Fitting a minibinder to the ribonuclease VapC

The binder covers a patch of the bacterial ribonuclease VapC where helices and loops bring hydrophobic side chains together beside several glutamates. It is a 66-residue minibinder that meets this surface mostly with its second helix, helped by the first. The structures and binding effects described here are a model's presumably reasonable guesses, and none has been measured.

Target sequence: MNKIFLDTNVLVSAIDTTRKNHKKAIKLIEKIKKNTYQAFISTQIVGEFYVSLTRNFGGINAPLSPDEARKEIEEMLFSGLFIVLPVTEDILRRCLALCSEKDVIGVRFWDVVIIATMLENKIPIICTENLKDFRKFEDLVTVKDLGDSSC

Starting binder: QSLTHPGKRIPDLTEAEIRRDMAHSEAWMAVLARKARETGNPDEREMYEFLRLFPELHLQRLKAAL

Co-folded model of the target and the binder:
């Protein structure tokens, strides 16, 4: 069974019908339900998903209140669909080493936290809509573009 | 409840705890159904319907543990 990590934008596309890749995200969810993939997210992804569910602009089509987002995320966490990985101190240490090695600055730090999480947990594949954000790390992990049906 | 071990928590629940969690999931699904009925925007309605995916799966797992 292939282990796959899901970027936040994949989760957003799954629940928001106005997203370009909504249907592709739903097809990926069906593969996960059928055990074609063992799907992983992290505590970082949960936090980013909360931001997407509640923000007034750039998030989902109709933002949720904080309490509504809490309820939805709790249901996601207990659905059994995803394995949720903690962002540990060891992951952060690996992340800092990678940022130094790859000359990563600013907010791109958070992409490296994802890569370090995957490496520490031996997860070889990430599904994302933002292929170019992960290009520097293609020597370390396989990056699959939700938008071209490779997930 | 644990973010790191999703499969271990349901087997440790009592029947009373399982039924409380089922009621929680059912109540949230009812709120989502009401939002879907009340919105005049078809894109919002479809989104509320898709938000039911997670509580439906959670409820299925809880029912299997009874």
């Amino acid at each position: 069974m292939n282990k796959i990590f899901l970027d936040t934008n994949v989760l957003v596309s799954a629940i928001d019908t106005t997203r370009k890749n909504h249907k592709k995200a739903i097809k990926l969810i069906e593969k996960i339900k059928k055990n074609t993939y063992q799907a992983f997210i992290s505590t970082q992804i949960v936090g980013e998903f909360y931001v997407s569910l509640t923000r007034n602009f750039g998030g989902i089509n109709a933002p949720l209140s904080p309490d509504e987002a809490r309820k939805e995320i709790e249901e996601m966490l207990f659905s059994g669909l995803f394995i949720v990985l903690p962002v540990t101190e060891d992951i952060l240490r690996r992340c800092l080493a990678l940022c130094s090695e790859k000359d990563v600055i600013g907010v791109r730090f958070w992409d490296v936290v994802i890569i370090a999480t995957m490496l520490e947990n031996k997860i070889p594949i990430i599904c994302t809509e933002n292929l170019k954000d992960f290009r520097k790390f293609e020597d370390l992990v396989t990056v699959k573009d939700l938008g071209d049906s490779s997930c | 409840q644990s973010l790191t071990h999703p499969g271990k928590r349901i087997p440790d629940l009592t029947e009373a705890e399982i039924r409380r969690d089922m009621a929680h999931s059912e109540a949230w699904m009812a709120v989502l159904a009401r939002k879907a009925r009340e919105t005049g925007n078809p894109d919002e309605r479809e989104m509320y319907e898709f938000l039911r995916l997670f509580p439906e799966l959670h409820l299925q797992r809880l029912k299997a543990a009874l």

Each candidate is made from the working design, the best so far, and compared with it.

The first candidate, D43H+M47Y, is a better predicted binder. On the second helix, H43 rests against the target's T18, as the aspartate did. M47 lay against target I60 and A62, whereas tyrosine keeps I60 and reaches I15 and F57. The binder's E46 also gains a hydrogen bond to target T17. An aromatic ring plausibly suits these hydrophobic neighbors, though the two changes cannot be credited separately. Both enter the working design.

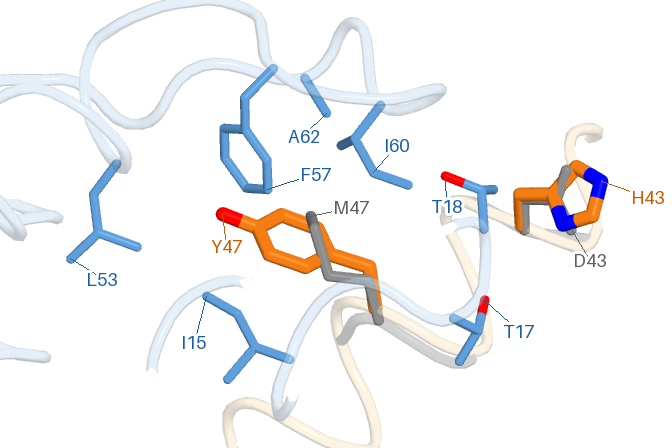
D43H+M47Y near target I15, T18, F57 and I60, with old side chains in gray, new ones in orange and target residues in blue. These views use one predicted model apiece and draw its polar contacts as dashes; the discussion ignores those that don't recur across predictions.

L51F+L57M is predicted to diminish binding sharply. In the working design, L51 touches the target's I15 and E72, and L57, further along the second helix, touches S79 and L81. The model cannot place this candidate reliably, so its contacts are unknown. A rigid ring at 51 may be hard to accommodate, but the methionine could also contribute.

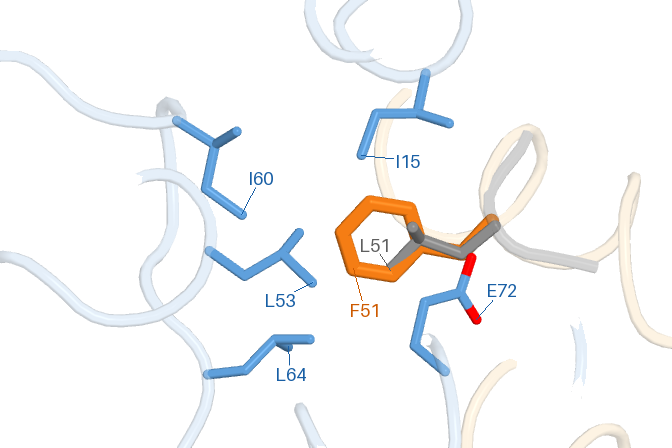
L51F with target I15, L53, I60, L64 and E72.

With P55Y+H58L, predicted affinity falls steeply. The binder's P55 sits against target E75, while H58 hydrogen-bonds to that glutamate and touches F78. The changes put a bulky ring in place of compact proline and remove the histidine's polar group. No dependable complex emerges to show which matters more.

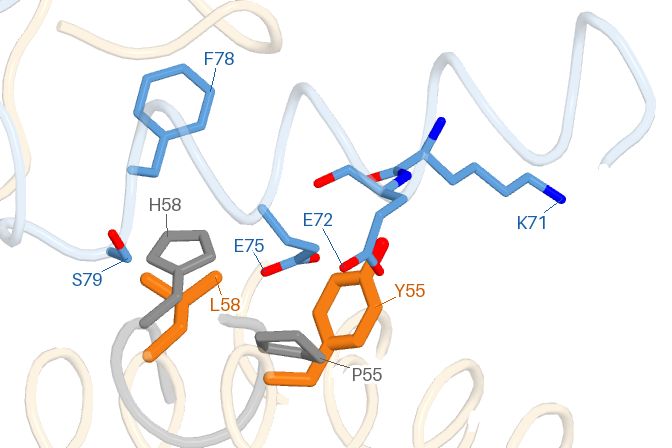
P55Y+H58L laid onto the working design's pose, near target E72, E75, F78 and S79.

E44L+E46Q gives a poorer predicted binder. Near the start of the second helix, leucine trades E44's contact with target A62 for one with I60, while Q46 preserves the hydrogen bond to target T17. The contacts offer little explanation, although both changes remove a negative charge. The working design keeps its glutamates.

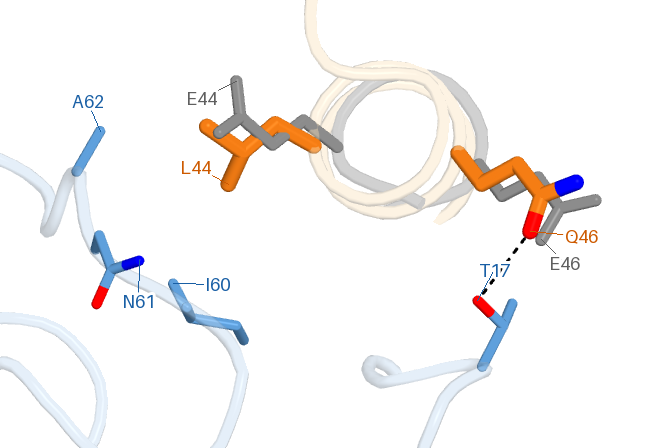
E44L+E46Q beside target T17, I60, N61 and A62.

P6S+H58F is predicted to boost binding. Position 6, in the binder's opening loop, has no lasting target contact as either residue. F58 gives up the histidine's hydrogen bond to target E75 but stays against F78, where two phenyl rings may make a good nonpolar match. The binder's H5 also takes over from L3 against F78, so the serine could be acting through the loop. Both changes are carried forward.

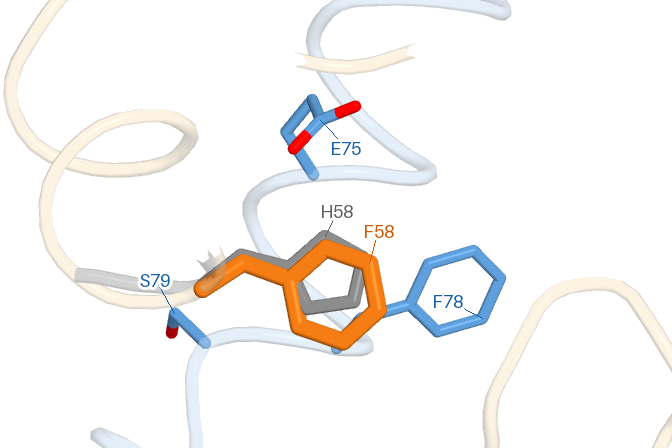
H58F near target E75, F78 and S79.

L51Y on its own makes a much poorer predicted binder. Leucine touched the target's I15 and E72, and tyrosine adds L53, I60 and L64. Meanwhile the binder's Y47 loses target F57, and its F54 loses S79. The larger side chain may be pushing its neighbors out of place, a reminder that touching more of the target need not mean fitting it better.

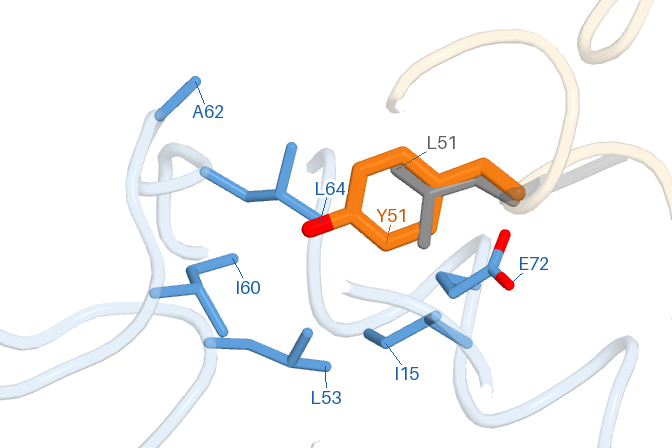
L51Y among target I15, L53, I60, L64 and E72.

Predicted affinity drops a long way with L53F+F54K. The binder's L53 only grazes target I29, but its F54 nestles among target E75, M76, S79, L81 and F82. Putting a charged lysine into that largely hydrophobic pocket is the likelier problem, though the model finds no trustworthy arrangement in which to check.

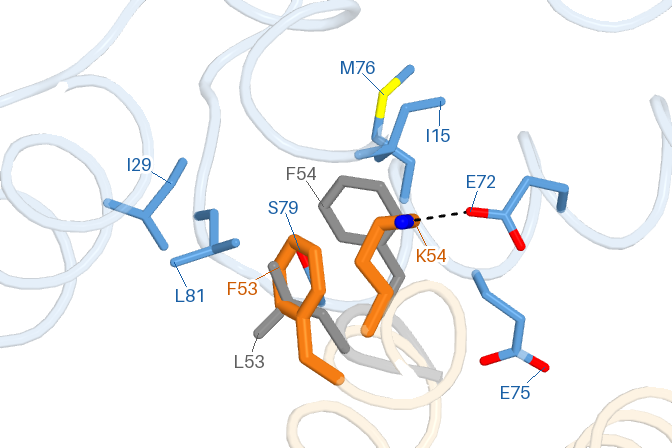
L53F+F54K near target I29, E75, M76, S79 and L81.

The single change H24A raises predicted affinity. This position on the first helix hardly reaches target E75, before or after. The differences appear elsewhere: the binder's N41 and E44 gain hydrogen bonds to the backbone of target G59 and N61, respectively, and E44 meets I60. Binder E46 loses its hydrogen bond to T17, and F50 leaves T17 and H22. Alanine favors helices and may let the binder settle differently, but the local contacts do not explain the gain. A24 joins the working design.

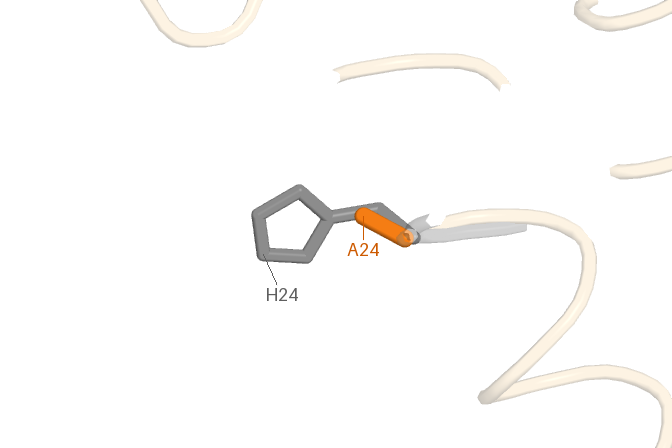
H24A on the binder, with no target residue close enough to be drawn.

For S25T+Y47F, the prediction is much weaker binding. T25, on the first helix, retains serine's hydrogen bond to target E75. F47 keeps the tyrosine's neighbors, now target I15, L53, F57 and I60, and adds P63 and L64. However, the hydrogen bonds from binder N41 to target G59 and from H43 to T17 disappear, as H43 finds the backbone of G58. Either the missing hydroxyl at 47 or the branching at 25 might shift the fit.

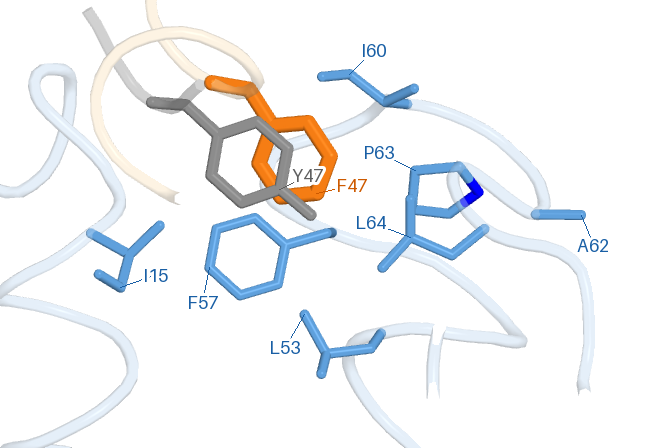
Y47F among target I15, L53, F57, I60, P63 and L64.

W28K+E44N is a far poorer predicted binder. From the first helix, W28 spreads across target E68, K71 and E72 and hydrogen-bonds to E72, while binder E44 holds the target loop at I60, N61 and A62. Lysine might seem suited to the nearby glutamates, but it lacks tryptophan's broad face, and asparagine shortens the reach at 44. These remain guesses because the candidate's placement is uncertain.

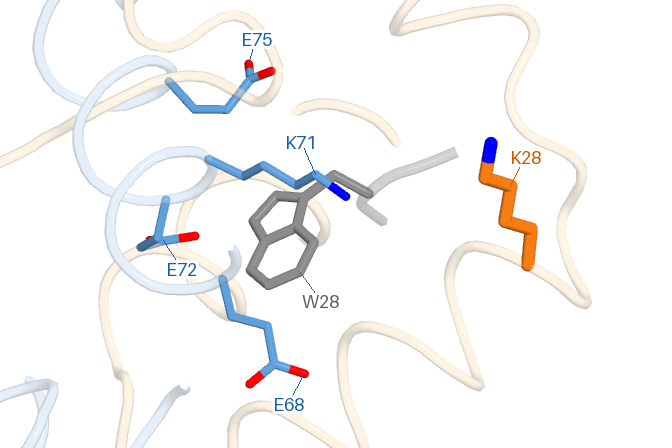
W28K laid onto the working design's pose, beside target E68, K71, E72 and E75.

L3F+Y48A is expected to diminish binding greatly. The binder's L3, in the opening loop, only brushes target F78, and Y48, on the second helix, is similarly marginal at A62. The model settles on no convincing complex, and such light contacts do not explain why. Perhaps one of these residues supports the binder's own structure.

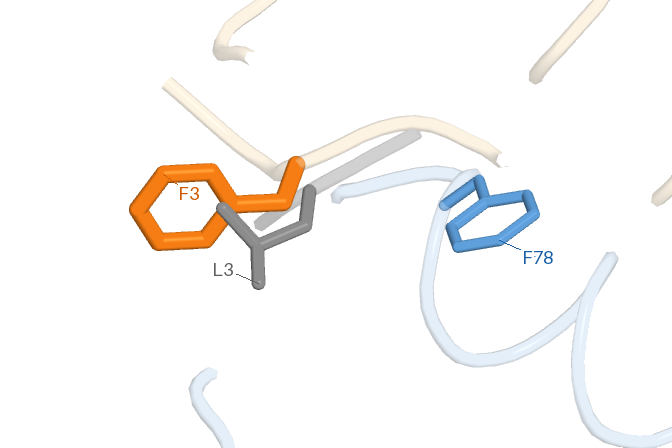
L3F laid onto the working design's pose, next to target F78.

With F54W+P55K, predicted affinity again falls heavily. Tryptophan keeps position 54 aromatic but asks for more room in the pocket around target M76, L81 and F82. Lysine could in principle pair with target E75, which P55 touches, but replacing proline may also alter the shape of the helix. There is no reliable binding geometry to distinguish these effects.

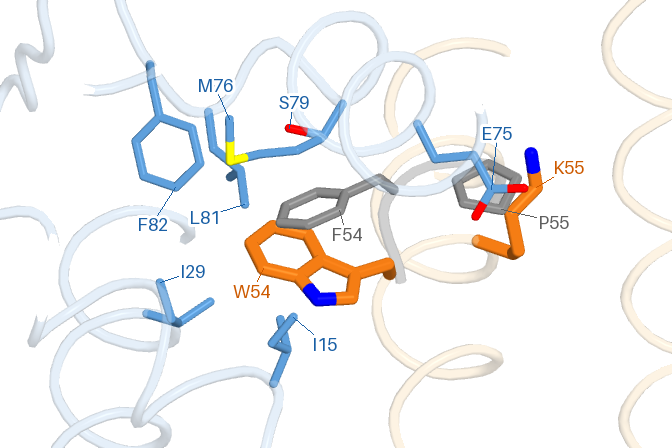
F54W+P55K near target E75, M76, S79, L81 and F82.

W28R+R61N is predicted to weaken binding markedly. Arginine at 28 forms a salt bridge with target E75 but abandons tryptophan's contacts with E68, K71 and E72. Late in the second helix, N61 hydrogen-bonds to the backbone of target S79, where R61 bonded to that of F78 and touched G80. The binder also loses the S25 hydrogen bond to E75 and the K35 salt bridge to E68. The new charge pair apparently cannot make up for all this.

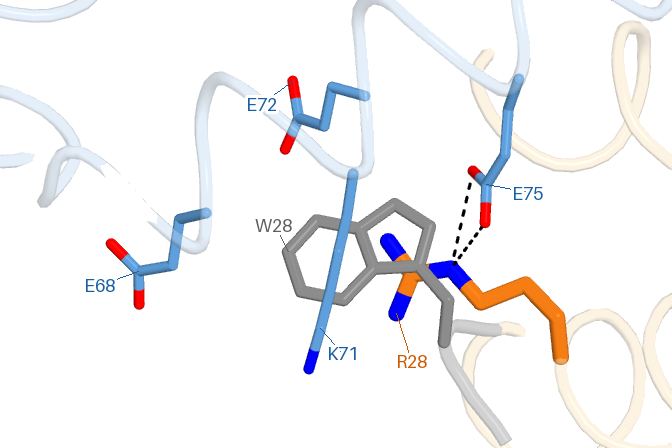
W28R with target E68, K71, E72 and E75.

Y47W+R61L lowers predicted affinity. W47 retains target I15, L53 and I60 but exchanges F57 for P63 and L64. L61 touches target S79, and its side chain cannot make arginine's hydrogen bond to the F78 backbone. Losing that bond or repositioning the ring at 47 could account for the decline.

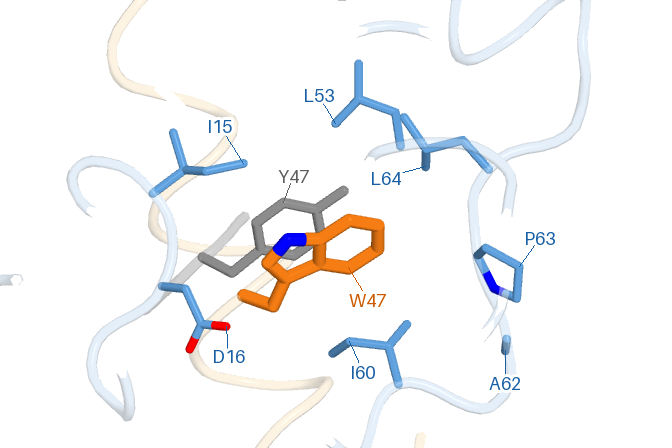
Y47W among target I15, L53, I60, P63 and L64.

The candidate H5F+F50A is a poorer predicted binder. In the opening loop, F5 touches target E74 and F78 just as histidine did. On the second helix, F50 covered target A14, I15 and I26, whereas alanine reaches only I15. Leaving that hydrophobic surface uncovered seems the more likely cost.

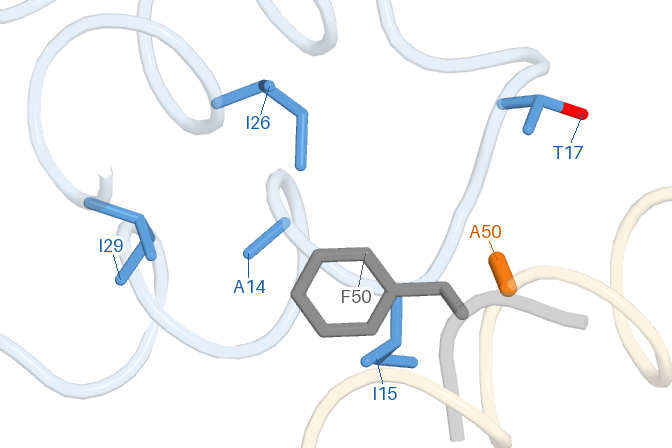
F50A near target A14, I15, T17, I26 and I29.

L51T+L57I brings a large fall in predicted affinity. T51 keeps leucine's contact with target E72 and adds a hydrogen bond, while I57 stays against target S79 and L81. Binder Y47 also bonds to E72, but W28 loses its hold on that residue. Both new side chains branch close to the backbone, which helices tend to tolerate less well than leucine. Together with the aromatic trials at 51, this suggests a position sensitive to shape.

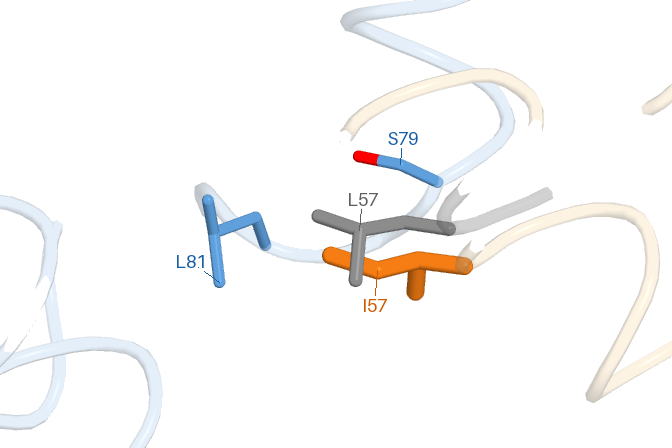
L57I beside target S79 and L81.

N41Q+F54M is predicted to diminish binding. In the loop between the binder's helices, glutamine loses N41's hydrogen bond to the target G59 backbone, and nearby E44 loses its bond to target N61. M54 keeps target E75, M76, L81 and F82 but lets go of S79. Flexible methionine may fill the pocket less well than phenylalanine, though the loosened loop contacts could matter as much.

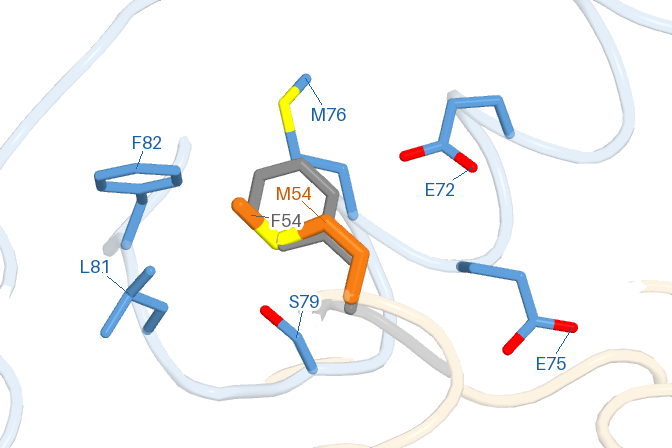
F54M among target E75, M76, S79, L81 and F82.

F50N+F58W yields a much poorer predicted binder. Like alanine, asparagine at 50 retains target I15 and loses A14 and I26, and it also brings a polar amide to a hydrophobic surface. W58 stays against target F78 and extends to E75. The loss of the ring at 50 is a plausible cause, but the extra bulk at 58 may contribute.

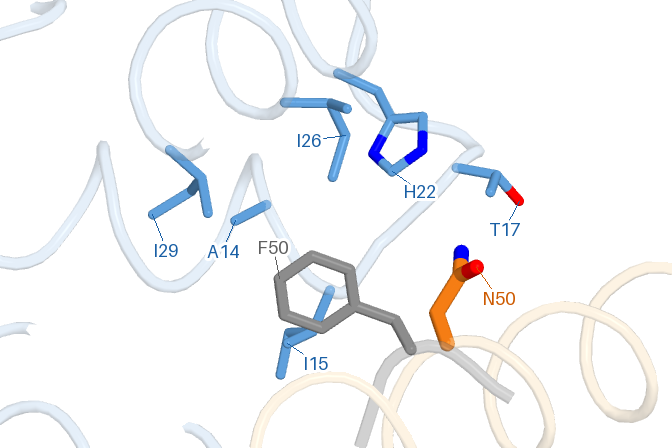
F50N near target A14, I15, T17, H22 and I26.

The best design overall is the one reached with H24A, carrying P6S+H24A+D43H+M47Y+H58F. It is a far better predicted binder than the start, and its interface is modelled with confidence.

Final binder: QSLTHSGKRIPDLTEAEIRRDMAASEAWMAVLARKARETGNPHEREYYEFLRLFPELFLQRLKAAL

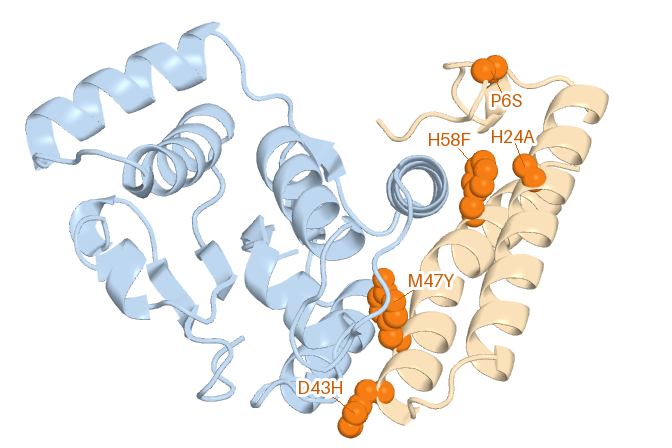
The whole final complex, with the target in pale blue, the binder in pale orange and side chains that differ from the start as orange spheres.

The predictions favor a binder that presents well-fitted aromatic side chains along its second helix: Y47 against target I15, L53, F57 and I60; F50 over A14, I15 and I26; F54 in the pocket by M76, L81 and F82; and F58 against F78. Between them, they favor keeping leucine at binder positions 51 and 57 and proline at 55. On the first helix, the preferred set is W28 across target E68, K71 and E72, S25 bonding to E75, K35 pairing with E68, and a small alanine at 24. At the edges, binder N41, E44 and R61 supply hydrogen bonds to the target's backbone, and H43 bonds to T17.

The predictions argue against a large ring at binder position 51, a small or polar residue at 50, a charge or a change of size at 54, and trading W28 for a positive side chain. Most of these lessons come from paired changes and are tentative. The separately tested ones are that alanine at 24 improves predicted binding and tyrosine at 51 greatly weakens it.